Side-chain recognition between a helical minibinder and a DUF1707 protein

The target is a DUF1707 domain-containing protein from Actinomycetota, and the sequence shown may be only one domain of it. All structures and binding outcomes here are computational estimates, and none has been measured.

Target sequence: MSMDMLQNLLGGGQKRKEYEDFVGRYDQGEPWEGIDDDEAVSRHDEIASHLSEDDYELSAREAFERLSPQQRKELGRMMRQQGKQRQVDLGEFDSDDEERYSDPQHLARMTRQVRKQKPDMMSQLLGGGGGGCGGGRGGVGGMLSNPVAKAALAGVAAMAAKRIFKK

Starting design: SQFSEPEQLFIFIFYRRMQRLLRRRRAAGGGLDEDFIRRLYRDYRRKKRKAERYYRRRYRRHGLHHHHDEFRHLDEVFELMVELLRQEQ

Computed backbone of the complex, before any changes:
Amino acid sequence: MSMDMLQNLLGGGQKRKEYEDFVGRYDQGEPWEGIDDDEAVSRHDEIASHLSEDDYELSAREAFERLSPQQRKELGRMMRQQGKQRQVDLGEFDSDDEERYSDPQHLARMTRQVRKQKPDMMSQLLGGGGGGCGGGRGGVGGMLSNPVAKAALAGVAAMAAKRIFKK
Amino acid sequence: SQFSEPEQLFIFIFYRRMQRLLRRRRAAGGGLDEDFIRRLYRDYRRKKRKAERYYRRRYRRHGLHHHHDEFRHLDEVFELMVELLRQEQ
Repeated sequence: MSMDMLQNLLGGGQKRKEYEDFVGRYDQGEPWEGIDDDEAVSRHDEIASHLSEDDYELSAREAFERLSPQQRKELGRMMRQQGKQRQVDLGEFDSDDEERYSDPQHLARMTRQVRKQKPDMMSQLLGGGGGGCGGGRGGVGGMLSNPVAKAALAGVAAMAAKRIFKK
Repeated sequence: SQFSEPEQLFIFIFYRRMQRLLRRRRAAGGGLDEDFIRRLYRDYRRKKRKAERYYRRRYRRHGLHHHHDEFRHLDEVFELMVELLRQEQ
């Protein structure tokens, strides 16, 4: 009721419709072919810019729960490797034991820590950061994108959108 | 509507946050009083500034003039959201 009143007062609702459509495509599941890398990054970065640290972590946990344990380990490995290359302090979430990364909560807190220090690093997981100024046409690193990273970024955005736009 | 698409998104997201914070406050025995509204306003200003930085970066990346005031109405809208929150009671 209150969300419908708010939508009527504001007029339009194009952003709500865009995120509801995005959520529908994410819910189709692997391989998420209805969502390309650019959209996963764009939706994630936009909605995350509006979330508190706690809401971001919750959305990340929910998204990572939908990944397999192997996919979570792969995501944690990527973040650790990229974080070390960029001198990100992973703190207590840095571990040589990859089994820790299979825990969605551990991974979500790690993601929160990484994003706090390097806000653009999450988007760089899909394309590699090396071509940021020169590689603009779908990214020079776009051929190196990882489907797990796409699923993670899209999932965070989708879980947040579900919570925001639910009745 | 006079609200830009970024404004609409911010308002939807922040209103949901206001609802959630009020539910937590009521579970702890509090309510929608002046002290809580002041805290909501400080949070509102902080979140608005964060969103402005995101859109400024995005516009700069796409070569657009970053003088766009996508959020020119948000200074006026906080009181409206508080009133909507009261009506939900």

The starting design is an 89-residue minibinder. Its first helix lays Leu9 through Ile13 against the target's Leu6, Leu10, Tyr19, His50, Ile164 and Phe165. Its second helix runs along the target's Asp45 to Leu51, and its third reaches the target's Leu6 and Leu9. Each candidate is compared with the parent sequence, meaning the best design up to that point.

1. The binder takes two swaps, Lys47 to Gln and Ala51 to Val, in its second helix. Lys47 only grazes the target's Ser52, and Ala51 the target's His50. Modelled in complex, the variant is seemingly a stronger binder. Gln47 hydrogen-bonds to the backbone of the target's Ser49 and His50, and both new side chains rest against His50. A closer fit there probably helps, though the two contributions cannot be separated here. Both swaps enter the parent sequence.

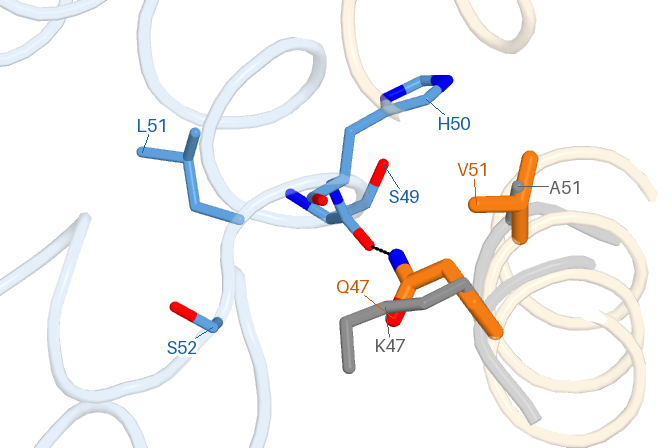
Lys47 to Gln and Ala51 to Val beside the target's Ser49 to Ser52, with old side chains gray, new ones orange and target residues blue. Only one of the repeated predictions is pictured each time, with dashes for its possible hydrogen bonds; the description keeps to bonds found in a majority of the models.

2. The swap is Arg61 to His, further along the second helix, where the arginine forms a salt bridge with the target's Asp120. The predicted interaction is essentially undisturbed. His61 finds no lasting contact, which suggests that this outlying charge pair contributes little. The parent sequence keeps Arg61.

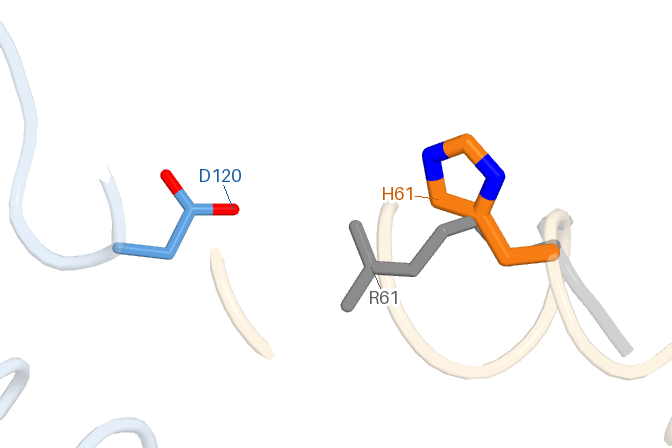
Arg61 to His, with the target's Asp120.

3. The swap is Phe12 to Leu, in the first helix. The ring lies against the target's Met3, Gln7, Leu10, Arg16 and Phe165. Computed affinity is about unchanged. Leucine holds on to the target's Gln7, Leu10 and Phe165, apparently enough hydrophobic contact in this setting. Phe12 stays.

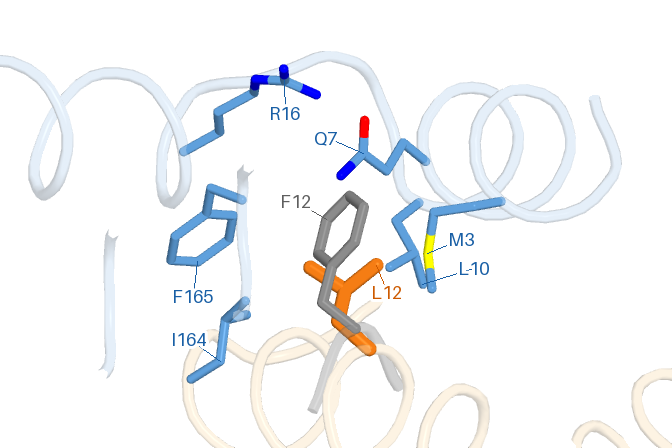
Phe12 to Leu among the target's Met3, Gln7, Leu10, Arg16, Ile164 and Phe165.

4. The swap is Val51 to Met, at a position resting on the target's His50. This lowers predicted affinity. Methionine still touches that histidine, but the binder's Gln47 loses its hydrogen bond to the His50 backbone, and the binder's Phe3 leaves the target's Leu9. The longer, flexible side chain may disturb a fit that compact valine allows. Val51 is retained.

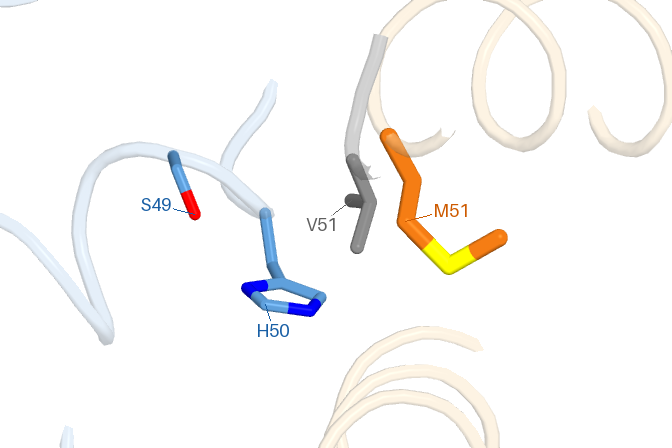
Val51 to Met beside the target's Ser49 and His50.

5. The swap is Glu5 to Arg, early in the first helix, where the glutamate sits near the like charge of the target's Glu18. In the model, it seems to help binding. Arg5 forms a salt bridge with Glu18 and lies along the target's Gln14 and Lys15, while the binder's Gln8 gains a hydrogen bond to the Gln14 backbone. Turning repulsion into attraction is a plausible reason. Arg5 joins the parent sequence.

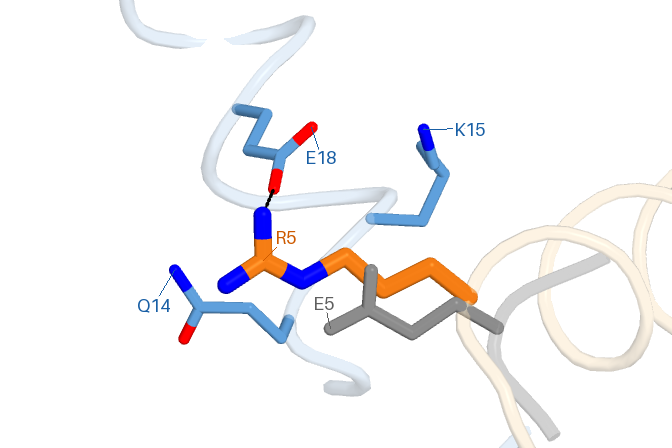
Glu5 to Arg near the target's Gln14, Lys15 and Glu18.

6. Phe12 to Leu is tried on the parent sequence that now carries Arg5. Here the ring touches the target's Leu10, Arg16, Ile164 and Phe165. The modelled variant is seemingly a weaker binder. Leucine reaches the same target residues as in candidate 3, so its contacts do not readily explain the different outcome. It may be a marginal replacement for the larger ring, tolerated only in some backgrounds. Phe12 stays.

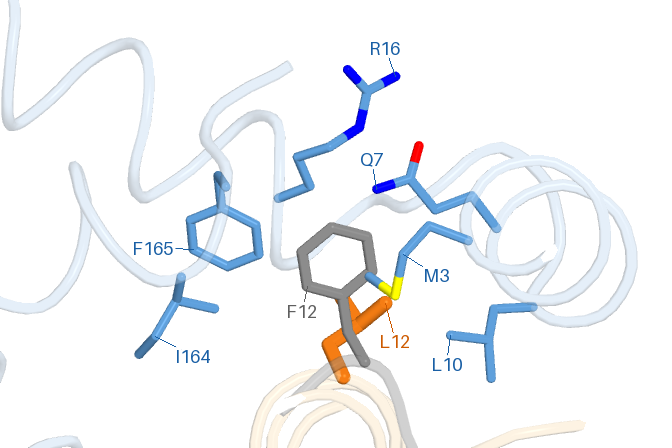
Phe12 to Leu in the Arg5 background, with the target's Met3, Gln7, Leu10, Arg16, Ile164 and Phe165.

7. The swap is Tyr54 to Leu, in the second helix. The tyrosine covers the target's Asp45, Glu46 and Ser49 and hydrogen-bonds to the Glu46 backbone. The computed interaction is undermined. Leu54 touches the target's Ser49 and Pro119 but leaves the acidic residues, and the binder's Tyr55 also loses its packing on Glu46. A broad ring with a hydroxyl probably suits this polar surface better than a purely aliphatic group. Tyr54 remains.

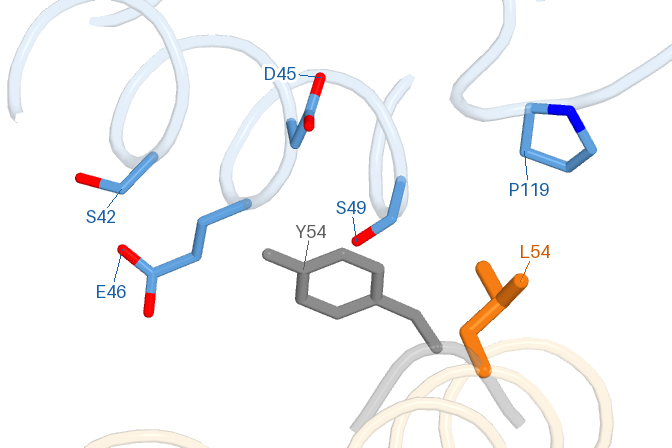
Tyr54 to Leu, with the target's Ser42, Asp45, Glu46, Ser49 and Pro119.

8. The swap is Gln47 to Lys, restoring the starting residue in place of an amide that hydrogen-bonds to the backbone of the target's His50. Predicted affinity is reduced. Lysine merely brushes the target's His50, Leu51 and Ser52. Since Val51 is still present, this isolates a benefit from glutamine, probably through its backbone hydrogen bond. Gln47 is kept.

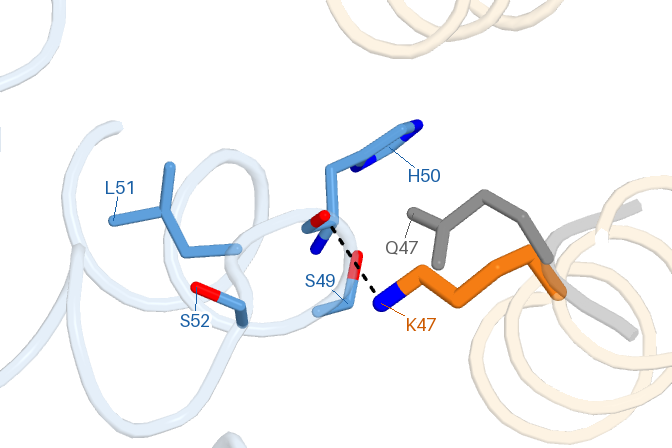
Gln47 to Lys beside the target's Ser49, His50, Leu51 and Ser52.

9. The swap is Phe10 to Val, in the first helix, where the ring leans on the target's His50. It lowers affinity in the model. Valine hardly reaches the histidine, and the binder's Leu9 and Gln47 lose their contacts with it too. The binder's Arg16 gains contacts with the target's Arg163 and Ile164, apparently without compensating. The ring likely supports the whole cluster around His50, and it stays.

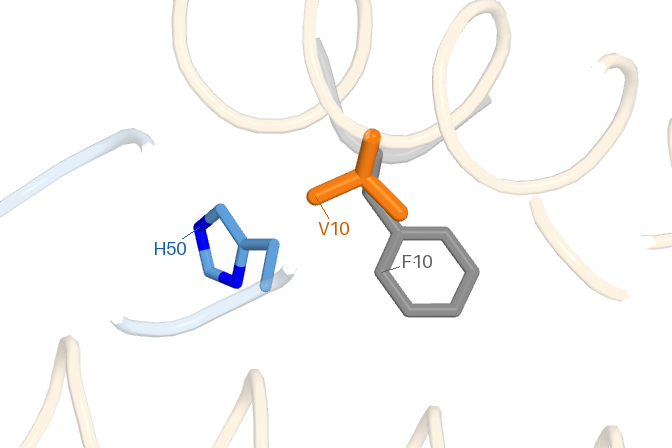
Phe10 to Val, with the target's His50.

10. The swaps are Leu9 to Lys and Tyr55 to Arg. The binder's Leu9 nestles among the target's Lys15, Tyr19, Glu46 and His50, while Tyr55 lies against Glu46 and hydrogen-bonds to it. The pair is predicted to hurt binding severely. No reliable bound arrangement emerges, so new contacts cannot be assigned. Burying a charge at position 9 could be costly, but neither swap can be blamed alone. Neither is adopted.

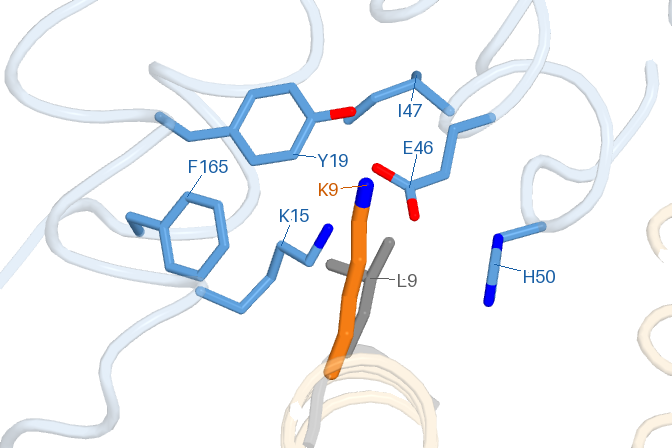
Leu9 to Lys in superimposed models, with the target's Lys15, Tyr19, Glu46, Ile47, His50 and Phe165.

11. The swap is Ile13 to Val, at a first-helix position touching the target's His50 and Ile164. In the modelled complex, the variant is seemingly a stronger binder. Valine keeps both partners, and the binder's Gln8 gains packing against the target's Leu10, Gly13 and Lys15. One less carbon may let the helix settle more closely, though similar Gln8 contacts appear in less favored candidates and do not explain the gain by themselves. Val13 enters the parent sequence.

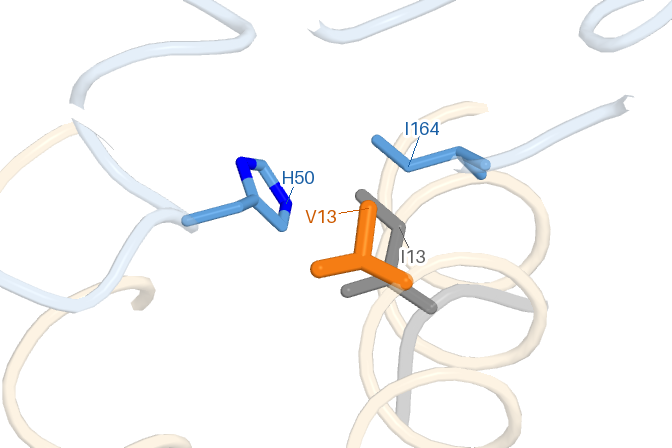
Ile13 to Val, with the target's His50 and Ile164.

12. The swaps are Gln2 to Pro and Arg5 to Glu. Gln2, in the binder's opening loop, has no persistent target contact, while Arg5 lies along the target's Gln14 and Lys15 and pairs with Glu18. The predicted interaction is largely undisturbed. Pro2 skims the target's Leu10, and the binder's Ser1 gains a backbone hydrogen bond with the target's Gly13-containing loop, at Gly11. Glu5 again sits near Glu18 but now forms a salt bridge with Lys15. These gains may offset the loss of arginine, so a positive charge here need not be essential. The parent sequence stands.

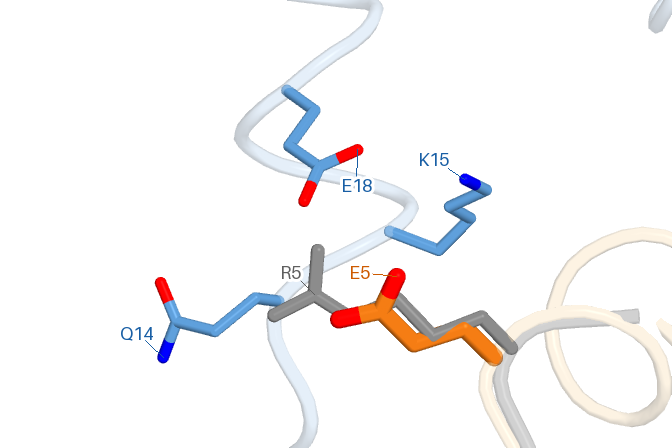
Arg5 to Glu near the target's Gln14, Lys15 and Glu18.

13. The swaps are Ile11 to Asn and Phe12 to Ile, in the first helix. Ile11 meets the target's Leu6 and Leu10, and Phe12 touches those along with the target's Met3, Gln7, Arg16 and Phe165. Computed affinity is sharply reduced. The model cannot place the binder with confidence. A polar amide and a smaller, branched side chain together probably spoil the hydrophobic face, though their shares are unknown. Both are discarded.

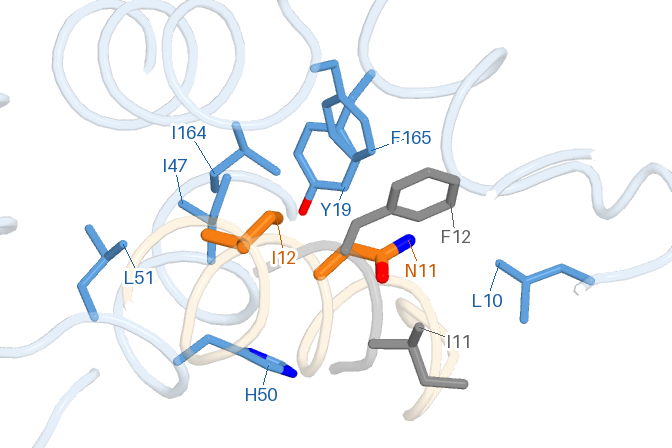
Ile11 to Asn and Phe12 to Ile in superimposed models, with the target's Leu10, Tyr19, Ile47, His50, Leu51, Ile164 and Phe165.

14. The swap is Leu9 to Asn, at the position enclosed by the target's Lys15, Tyr19, Glu46 and His50. It greatly lowers predicted affinity. The binder adopts a different pose, with Asn9 hydrogen-bonding to the target's Glu39 and Arg43. The original site seems to need nonpolar packing that a small amide cannot supply. Leu9 is retained.

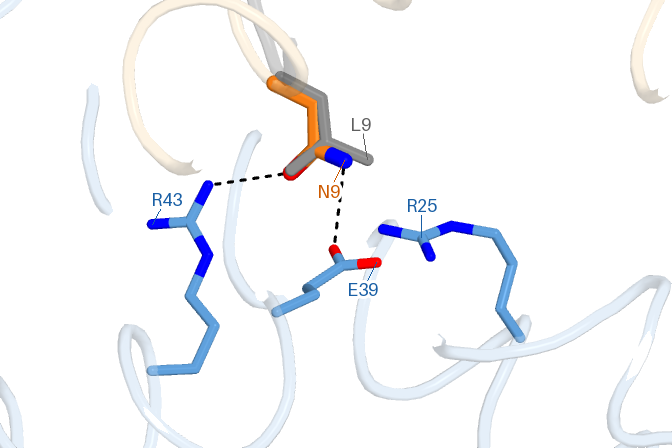
Leu9 to Asn in superimposed models, with the target's Arg25, Glu39 and Arg43.

15. The swap is Leu9 to Tyr, replacing the leucine that contacts the target's Lys15, Tyr19, Glu46 and His50. By prediction, it seems to hurt binding badly. No dependable docking is found. The long, rigid ring and its hydroxyl may not fit, which with the asparagine result suggests that both shape and nonpolar character matter. Leu9 stays.

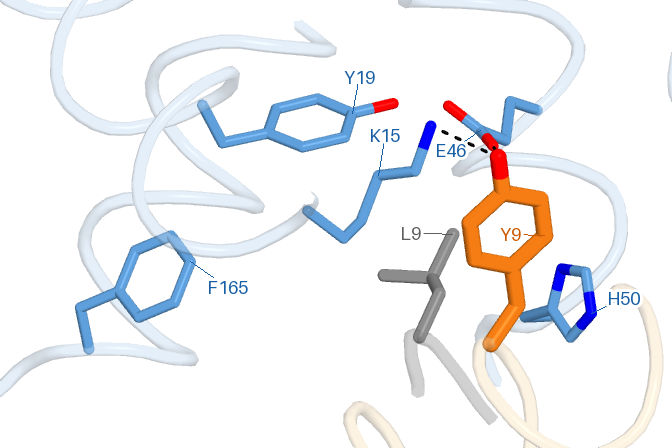
Leu9 to Tyr, with the target's Lys15, Tyr19, Glu46, His50 and Phe165.

16. The swap is Ile11 to Glu, where the isoleucine rests on the target's Leu6 and Leu10. As modelled, the variant is seemingly a far weaker binder. Its position on the target is uncertain. A carboxylate against leucines would give up water without finding a partner, a likely penalty that fits the loss seen when Asn11 was tried in candidate 13. Ile11 remains.

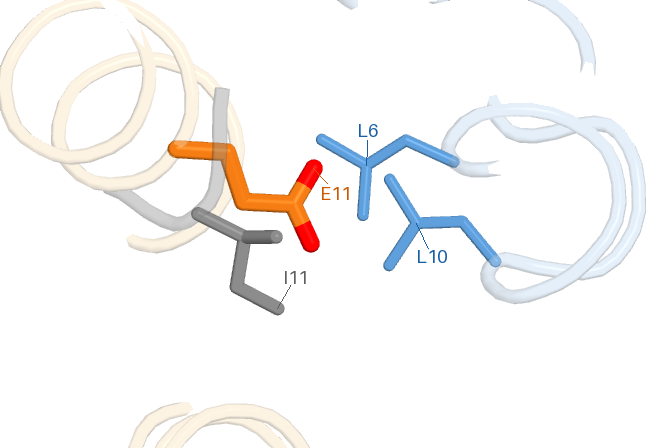
Ile11 to Glu in superimposed models, with the target's Leu6 and Leu10.

The best design overall is candidate 11, which carries Glu5 to Arg, Ile13 to Val, Lys47 to Gln and Ala51 to Val. It is predicted to bind far better than the starting design, and its interface is modelled with confidence.

Final design: SQFSRPEQLFIFVFYRRMQRLLRRRRAAGGGLDEDFIRRLYRDYRRQKRKVERYYRRRYRRHGLHHHHDEFRHLDEVFELMVELLRQEQ

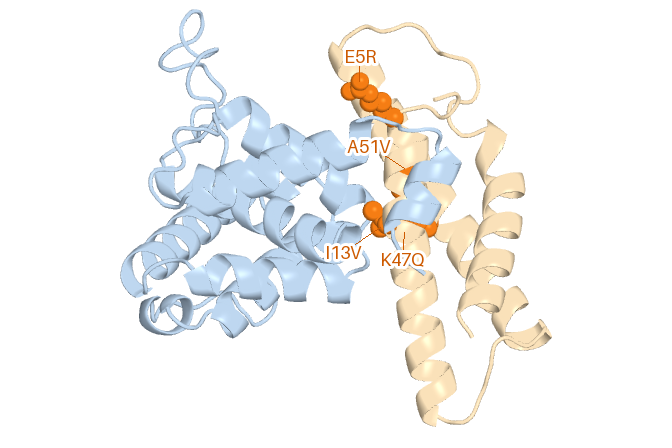
The whole final complex, with the target pale blue, the binder pale orange and the side chains that differ from the start as orange spheres.

The predictions favor a binder whose first helix presents a well-fitted hydrophobic face. Position 9 wants leucine beside the target's Tyr19, and position 11 a nonpolar side chain such as isoleucine against the target's Leu6 and Leu10. Phenylalanine is the safer choice at 12, near the target's Phe165. Around the target's His50, the preferred binder residues are a ring at 10, compact valines at 13 and 51, and glutamine at 47 to bond with the backbone. Tyrosine at 54 suits the target's acidic Asp45 and Glu46.

Outlying charges appear more negotiable: the binder's Arg5 is favored near the target's Glu18, though a combination lacking it does about as well, and the Arg61 salt bridge seems dispensable. The predictions argue most strongly against polar or charged side chains at binder positions 9 and 11, and against tyrosine at 9. They also disfavor trimming the rings at 10 and 54, lengthening 51 to methionine, and returning 47 to lysine.